Editing a nanobody against an Actinoplanes PH domain-containing protein

The target was a PH domain-containing protein from Actinoplanes, possibly just one domain of it, and the binder was a nanobody.

Target sequence: MSIDRTSPSTPRCGWAVYYADRRIVVTSWYVETRAGRYPIADLDGVLRHLDFRHQGRGPRWMEIRAVYRGVDVLLFGTRDKADFERVRRALIRAVEINSSPLP

Starting design: EVQLQESGGGLVQAGGSLRLSCAASGSVSDILVMGWYRQAPGKQREVVAVILLFGGEFYVDSVKGRFTISRDNAKNTVYLQMNSLKPEDTAVYYCNVGLGADPIEEEWGKGTLVTVSS

Predicted complex (target, then binder):
């Protein structure tokens, strides 16, 4: 689904912080990483989970990516599955709440 | 545990300026997010401005261009510069910090009253 991007991003919901650590902050309004700040309203509603293993062996590498104003961006990457799931849940929550689901 | 000390509230005429300060003490290394909220009589508390660990700043639409949030990491202090004040800005202003945790933990200040007269 394409969304008109002629206006500044505006959060639909009230402010909340869903997850934070030294690598990433996920709020109801935006995601902040060292690489950038991404208003939730400007993210494509489709979060992509990529899962890699080096030569089929060793620790996996997991990424969450999104499209931000037409550009593919890395939101989070880790080898720790528990950390990955915590961040993934927070990002899904932020995107779902911002998309105005019916109560 | 983190303790918050707010200052800078008061009575000011419309068009005037105030600067709020909030100094954090205690376990301050855990602070990831700092912000200002306000609650007007008869209304729910609302976010005013937030500043993040990496410097991102966000403002509610009604204060954009008039209010500026900043932080001094060496002093663990967040500021809210409020310019071009309007009577609609009258509220108790609360400092808030977000601490690293899952779910995130918050600490709140006691609030400082800002009254903007016509």
């Amino acid at each position: 689904m394409s969304i008109d991007r002629t206006s500044p991003s505006t959060p639909r919901c009230g402010w909340a912080v869903y997850y934070a650590d030294r690598r990433i902050v996920v709020t109801s309004w935006y995601v902040e990483t060292r690489a950038g700040r991404y208003p939730i309203a400007d993210l494509d509603g489709v979060l992509r989970h990529l899962d890699f293993r080096h030569q089929g062996r060793g620790p996996r590498w997991m990424e969450i990516r999104a499209v931000y104003r037409g550009v593919d961006v890395l939101l989070f990457g880790t080898r720790d599955k528990a950390d990955f799931e915590r961040v993934r849940r927070a990002l899904i929550r932020a995107v779902e709440i911002n998309s105005s689901p019916l109560p | 545990e983190v303790q918050l000390q707010e200052s800078g509230g008061g009575l000011v005429q419309a068009g005037g300026s105030l600067r709020l300060s909030c100094a954090a003490s205690g376990s301050v290394s855990d602070i990831l997010v700092m912000g200002w909220y306000r609650q007007a009589p008869g209304k729910q508390r609302e976010v005013v401005a937030v500043i993040l660990l990496f410097g991102g700043e966000f403002y509610v639409d009604s204060v954009k261009g008039r209010f500026t949030i900043s932080r001094d990491n060496a002093k663990n202090t967040v500021y809210l510069q409020m310019n071009s004040l309007k009577p609609e800005d009258t509220a108790v202003y609360y400092c808030n910090v977000g601490l690293g945790a899952d779910p995130i933990e918050e600490e709140w200040g006691k609030g400082t009253l800002v009254t903007v007269s016509s």

Residues are numbered sequentially along each chain, not by an antibody scheme. All structures and outcomes here were computed, not measured, with each effect judged by comparing predicted interfaces.

In the starting design, the binder's CDR2 loop lay against the target's strands, where the backbone of binder residues Phe54, Gly55 and Gly56 hydrogen-bonded to target Glu32. Binder Tyr37, Val47 and Val50 gathered around target Trp15. CDR1 reached target Ala20, Asp21 and Arg22, while CDR3 touched target Val17 and formed a salt bridge from its Asp102 to target Arg86.

1. The first round changed Ile104 to Leu in CDR3, where the isoleucine had rested against target Val17. The variant's predicted bond with the target was about as strong as the starting design's, and the edit was not kept. Leucine touched the same valine, so this contact seemed indifferent to where the side chain branched.

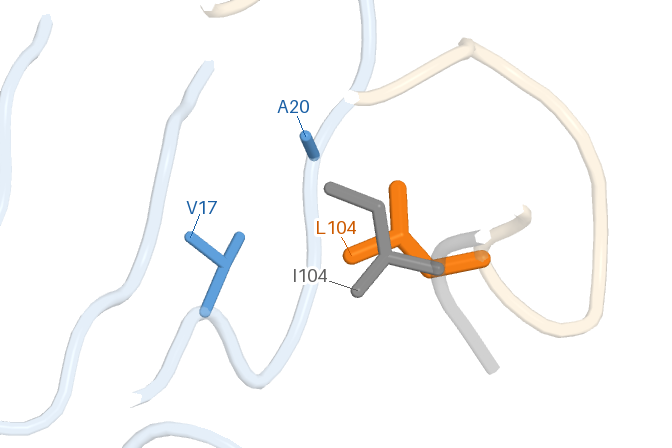
Ile104 to Leu is shown beside target Val17 and Ala20, with the old side chain gray, the new one orange and target residues blue. Dashes in these pictures mark polar contacts in a single prediction; a bond that most other predictions lack is treated as absent in the text.

2. Next came Phe58 to Leu in CDR2, replacing a ring that lay against target Trp29 and Tyr30. The variant was predicted to bind about as well, so the starting design stayed. Leucine met target Trp15, Tyr30 and Arg37, while binder Leu52 lost touch with target Tyr30. An aromatic ring was apparently not essential here.

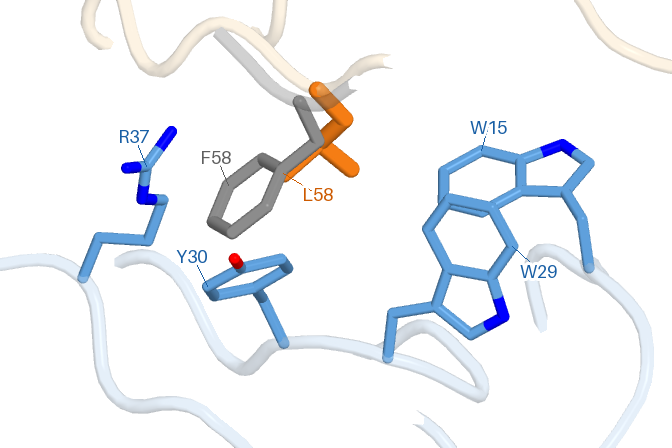
Phe58 to Leu is shown with target Trp15, Trp29, Tyr30 and Arg37.

3. This round changed Leu52 to Tyr in CDR2, where the leucine sat against target Val25, Tyr30 and Glu32. In the model, the variant performed far worse than the best design so far and was dropped. It could not be placed reliably on the target, leaving no contacts to interpret. The large, rigid ring may have lacked room.

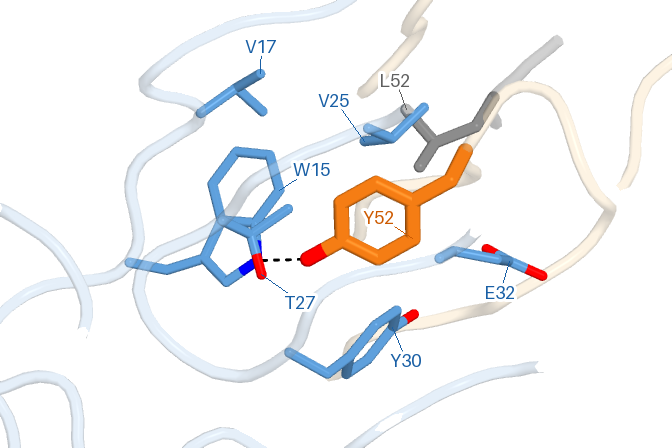
Leu52 to Tyr is shown with target Trp15, Val17, Val25, Thr27, Tyr30 and Glu32.

4. The same position was tried with Leu52 to Ile, again replacing the side chain that met target Val25, Tyr30 and Glu32. Predicted binding deteriorated, and leucine stayed. The variant's placement was again uncertain. These two residues are equal in size and similarly hydrophobic, so isoleucine's branch next to the backbone may have been the difficulty.

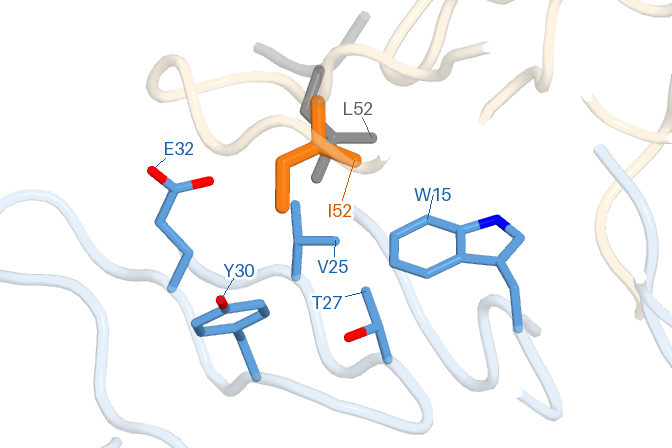
Leu52 to Ile is shown with target Trp15, Val25, Thr27, Tyr30 and Glu32.

5. The edit Tyr59 to Ala trimmed a CDR2 residue that only grazed target Trp29. The modelled bond was about as strong as in the best design so far, and the edit was set aside. Alanine made no lasting contact with the target, which suggested that the tyrosine had contributed little.

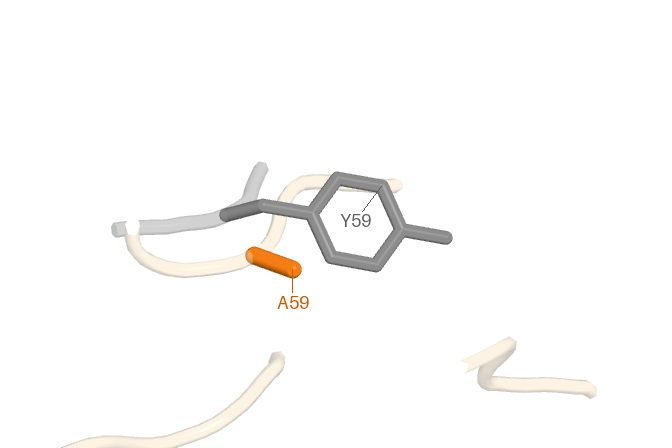
Tyr59 to Ala is shown, with no target residue near enough to draw.

6. In CDR3, Gly98 to His added a side chain where there had been no consistent target contact. The variant was predicted to bind better and became the best design so far. Histidine settled against target Val17, and binder Ile104 gained target Tyr19, although binder Leu52 lost target Tyr30. The ring probably filled unused space and may have steadied the loop.

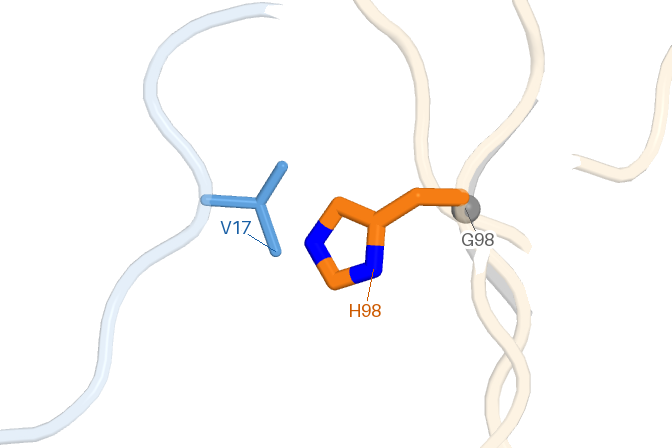
Gly98 to His is shown with target Val17.

7. This round paired Leu32 to Asp in CDR1 with Glu57 to Phe in CDR2. The leucine had leaned on target Ala20 and Asp21, and the glutamate had brushed target Arg37. The variant's computed performance fell far below the best design so far, and both edits were discarded. No dependable arrangement emerged. A negative charge beside target Asp21 was a plausible cause, but the edits were not separated.

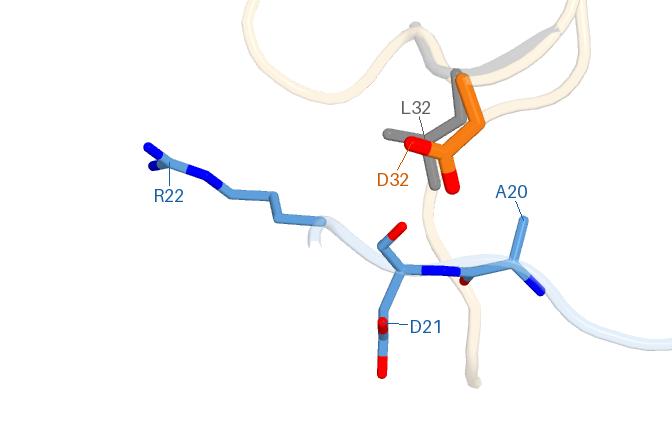
Leu32 to Asp is shown with target Ala20, Asp21 and Arg22, with the variant laid onto the earlier design's pose.

8. Two CDR2 neighbors changed together, Leu53 to Lys and Phe54 to His. The leucine had touched target Arg22 and Val25, the phenylalanine had covered target Arg23, Glu32, Thr33 and Arg34, and both backbones had bonded to that glutamate. Predicted binding deteriorated sharply, and neither edit was kept. The model could not settle on a placement. Lysine may have been repelled by the arginines, or histidine may have covered the patch poorly.

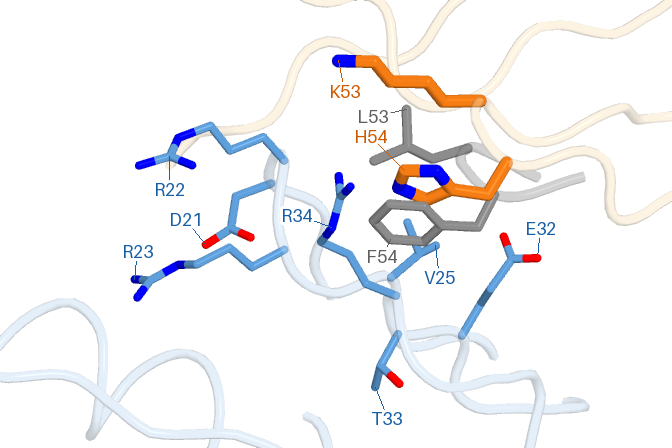
Leu53 to Lys and Phe54 to His are shown with target Asp21, Arg22, Arg23, Val25, Glu32, Thr33 and Arg34.

9. A single edit, Leu53 to Ile, followed at the position touching target Arg22 and Val25 and bonding through its backbone to target Glu32. The predicted bond was about as strong as in the best design so far, which stayed unchanged. Isoleucine preserved all these interactions, so either hydrophobic shape seemed to fit.

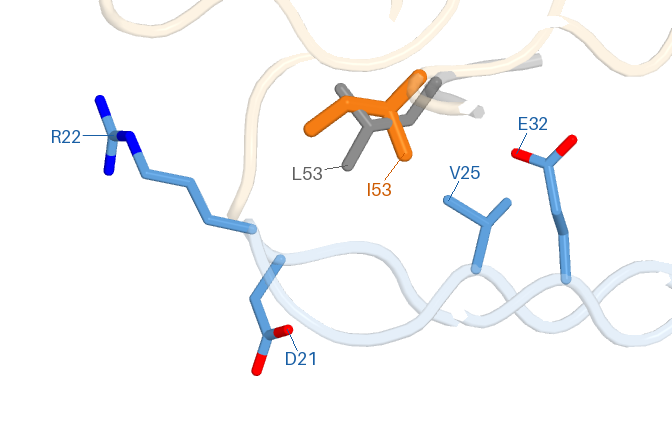
Leu53 to Ile is shown with target Asp21, Arg22, Val25 and Glu32.

10. This round combined Glu57 to Arg with Ala101 to Leu in CDR3. The old residues had only skimmed target Arg37 and Ala20, respectively. The variant was predicted to bind worse and was dropped. Yet the leucine reached target Tyr19 and Asp21, and binder Asp30 gained a salt bridge to target Arg22. Those gains did not explain the decline. The new arginine remained at the fringe of target Arg37, where like charges may have repelled.

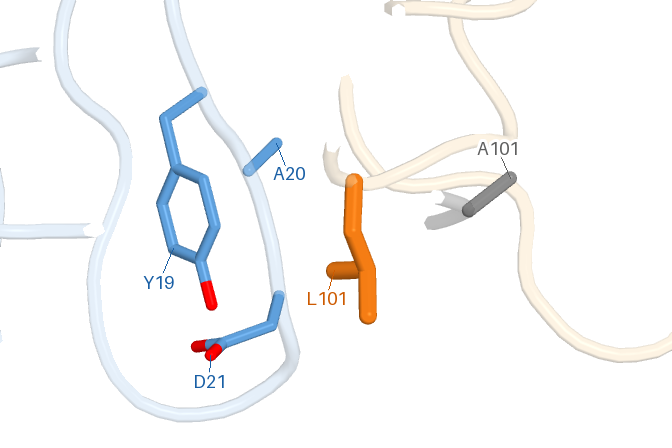
Ala101 to Leu is shown with target Tyr19, Ala20 and Asp21.

11. The edit Gly56 to Lys altered a CDR2 residue whose backbone bonded to target Glu32. In the model, the variant performed far worse than the best design so far, so glycine stayed. Its position on the target was unresolved. Although lysine could in principle pair with glutamate, the loop may have needed a backbone shape that glycine adopts most easily.

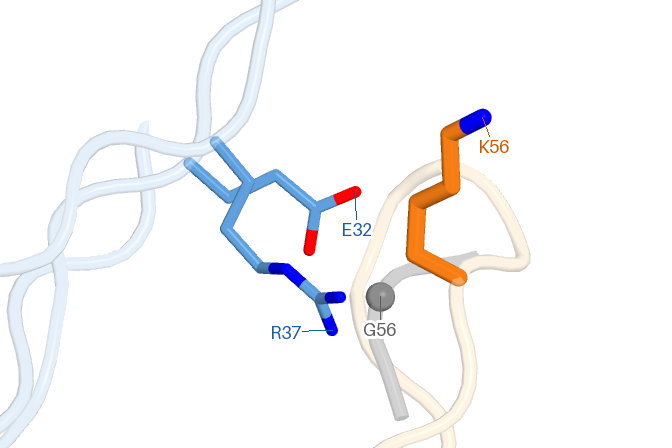
Gly56 to Lys is shown with target Glu32 and Arg37.

12. Next, Val50 to Leu lengthened a CDR2 side chain resting on target Trp15. Predicted binding deteriorated greatly, and the edit was rejected. Leucine still touched the tryptophan, and binder Glu57 gained a backbone hydrogen bond to target Arg37. However, binder Tyr37 lost its hydrogen bond to the tryptophan, and binder Ile104 left target Val17. The extra bulk probably disturbed a snug fit.

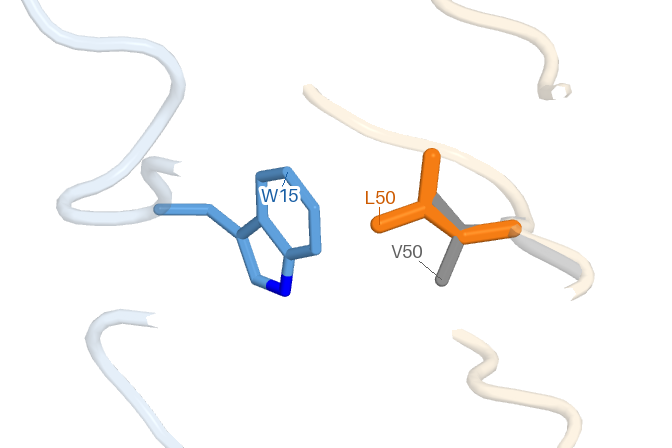
Val50 to Leu is shown with target Trp15, with the old binder laid onto the new pose.

13. This round joined Phe54 to His with Gly100 to Leu in CDR3. The phenylalanine had spanned target Arg23, Glu32, Thr33 and Arg34, while the glycine had grazed target Ala20. The modelled bond was far weaker than in the best design so far, and the pair was dropped. Histidine kept the backbone bond but lost target Arg23 and Thr33. Leucine reached target Asp21 and Arg22, and binder Asp30 paired with that arginine, but binder Ile104 lost target Val17 and Tyr19. Poorer coverage by histidine was one possible cause.

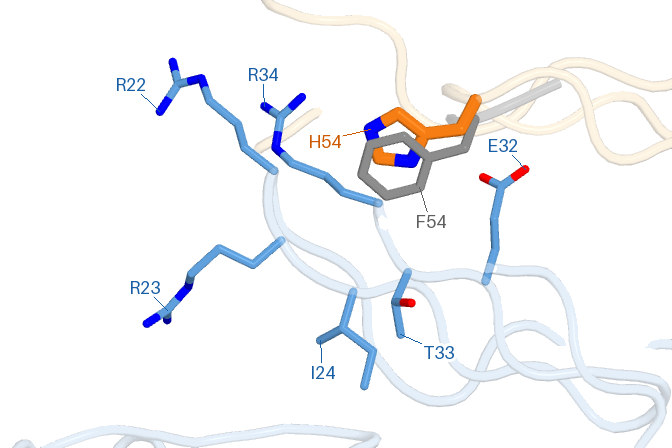
Phe54 to His is shown with target Arg22, Arg23, Ile24, Glu32, Thr33 and Arg34.

14. Leu52 to Asp came with Glu57 to Phe, replacing residues that lay against target Glu32 and brushed target Arg37, respectively. The variant was predicted to bind about as well and was not adopted. Aspartate sat near the like-charged target Glu32, which lost its bonds to the backbones of binder Leu53 and Phe54. Meanwhile, the new phenylalanine's backbone bonded to target Arg37, and binder Phe54 gained target Ile24 and Val25. Gains may have offset losses, so aspartate alone could not be called harmless.

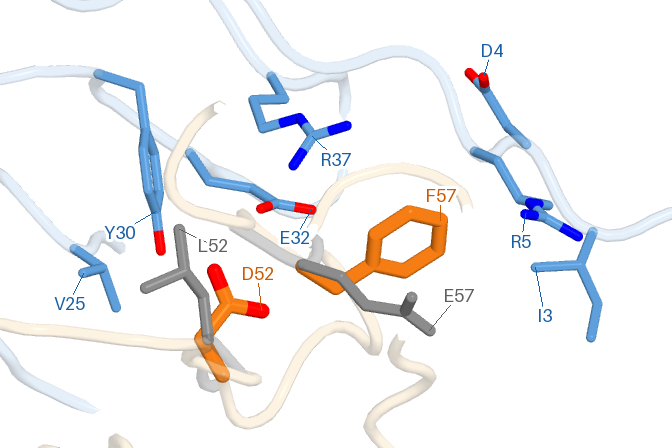
Leu52 to Asp and Glu57 to Phe are shown with target Ile3, Asp4, Arg5, Val25, Tyr30, Glu32 and Arg37.

15. Two CDR3 edits came together, Gly100 to Leu and Ile104 to Leu. The glycine had skimmed target Ala20, and the isoleucine had lain along target Val17, Tyr19 and Ala20. The variant was predicted to outperform the best design so far, and both edits were carried forward. Binder Leu104 kept those contacts, Leu100 reached target Asp21 and Arg22, and binder Asp30 formed a salt bridge to that arginine. The added coverage plausibly helped, though neither edit was tested alone on this background.

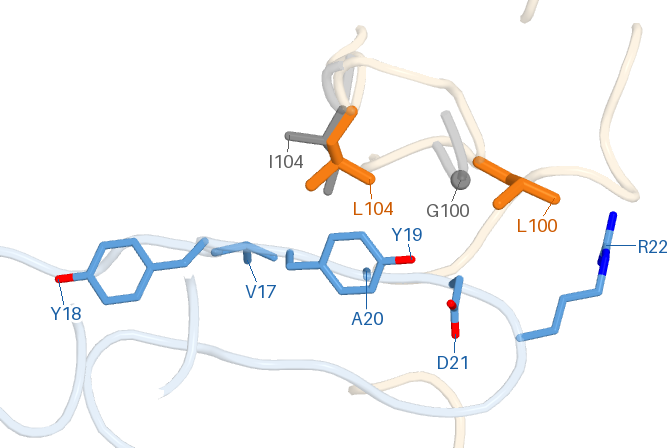
Gly100 to Leu and Ile104 to Leu are shown with target Val17, Tyr18, Tyr19, Ala20, Asp21 and Arg22.

16. The edit Phe54 to Ile removed the ring lying across target Arg23, Glu32, Thr33 and Arg34. Predicted binding deteriorated steeply, and phenylalanine stayed. The variant had no trustworthy placement. Together with the histidine variants, this suggested that the site favored a broad, nonpolar ring, which can lie flat along arginine side chains.

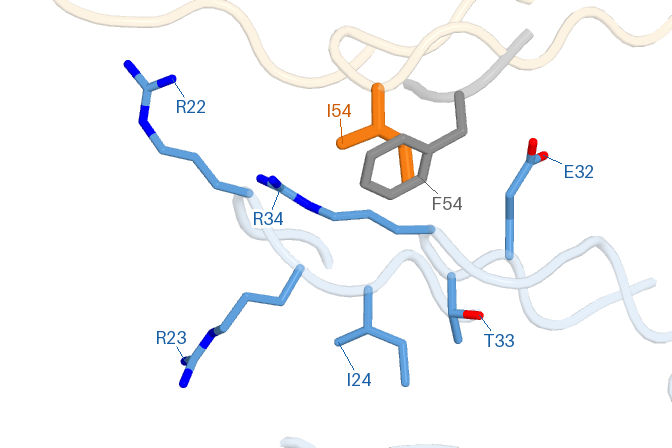
Phe54 to Ile is shown with target Arg22, Arg23, Ile24, Glu32, Thr33 and Arg34.

17. This round changed Phe58 to Ile, where the ring by then touched target Trp15 and Trp29. The predicted bond was stronger than in the best design so far, and the edit was kept. Isoleucine held both tryptophans and added target Tyr30, although binder Leu104 lost target Val17. Its compact shape may have nestled better among the three rings. Leucine had been neutral here, but on an earlier design.

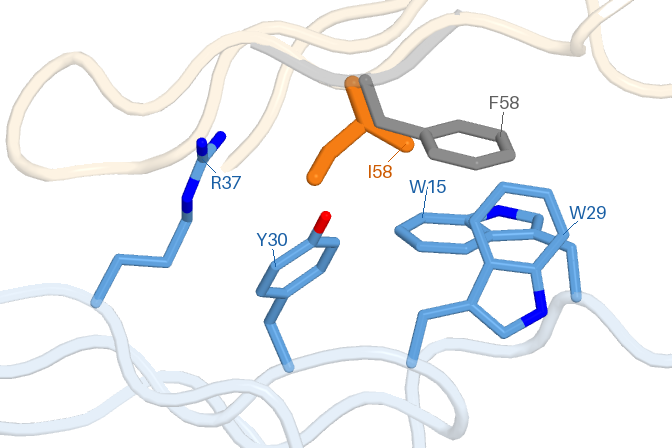
Phe58 to Ile is shown with target Trp15, Trp29, Tyr30 and Arg37.

18. The edit Gly55 to Ala added a methyl group to a CDR2 residue whose backbone bonded to target Glu32. The variant was predicted to bind about as well, and glycine was retained. The hydrogen bond survived, suggesting room for a small side chain.

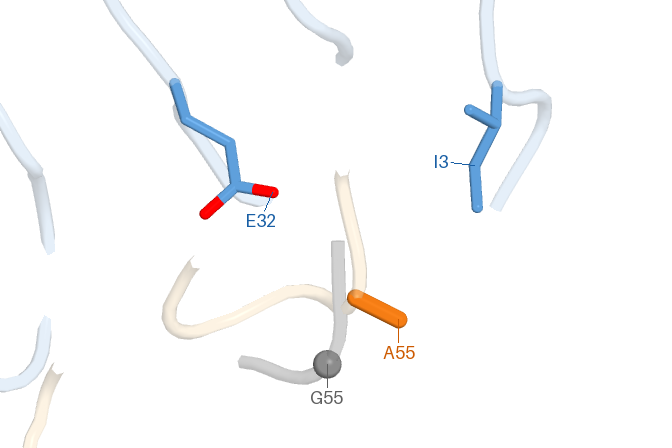
Gly55 to Ala is shown with target Ile3 and Glu32.

The best design overall came from round 17 and carried Phe58 to Ile, Gly98 to His, Gly100 to Leu and Ile104 to Leu. It was predicted to bind far better than the starting design, with a confidently modelled interface.

Final design: EVQLQESGGGLVQAGGSLRLSCAASGSVSDILVMGWYRQAPGKQREVVAVILLFGGEIYVDSVKGRFTISRDNAKNTVYLQMNSLKPEDTAVYYCNVHLLADPLEEEWGKGTLVTVSS

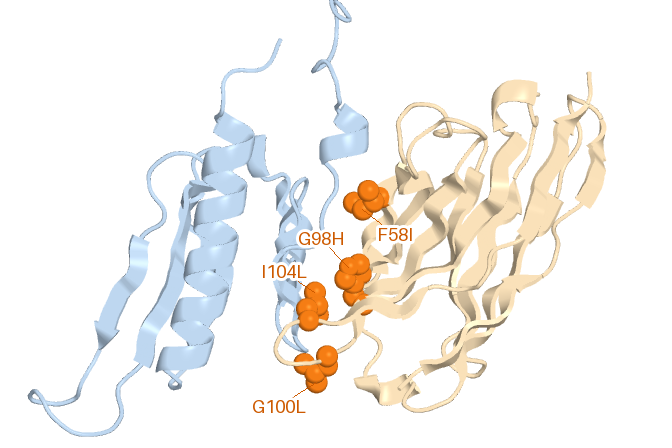
The whole final complex is shown with the target pale blue, the binder pale orange and the side chains that differ from the start as orange spheres.

For this target, the predictions favored a CDR2 whose backbone at binder positions 53 to 56 bonded to target Glu32. That loop did best with leucine at 52, leucine or isoleucine at 53, phenylalanine at 54, glycine or alanine at 55, and glycine at 56. The target's aromatic patch of Trp15, Trp29 and Tyr30 suited compact hydrophobic side chains, valine at binder position 50 and isoleucine at 58, with binder Tyr37 hydrogen-bonding to the first tryptophan.

The predictions also favored covering the target from Val17 to Arg22, using histidine at binder position 98 and leucines at 32, 100 and 104. Binder Asp30 and Asp102 supplied salt bridges to target Arg22 and Arg86, though neither was edited.

The single edits to avoid, by these predictions, were leucine at binder position 50, tyrosine or isoleucine at 52, isoleucine at 54 and lysine at 56. Aspartate at 32, lysine at 53, histidine at 54, arginine at 57 and leucine at 101 were also suspect, but each appeared only in a pair. Overall, the predictions favored filling open space beside CDR3 while preserving the close fit around target Trp15 and Glu32.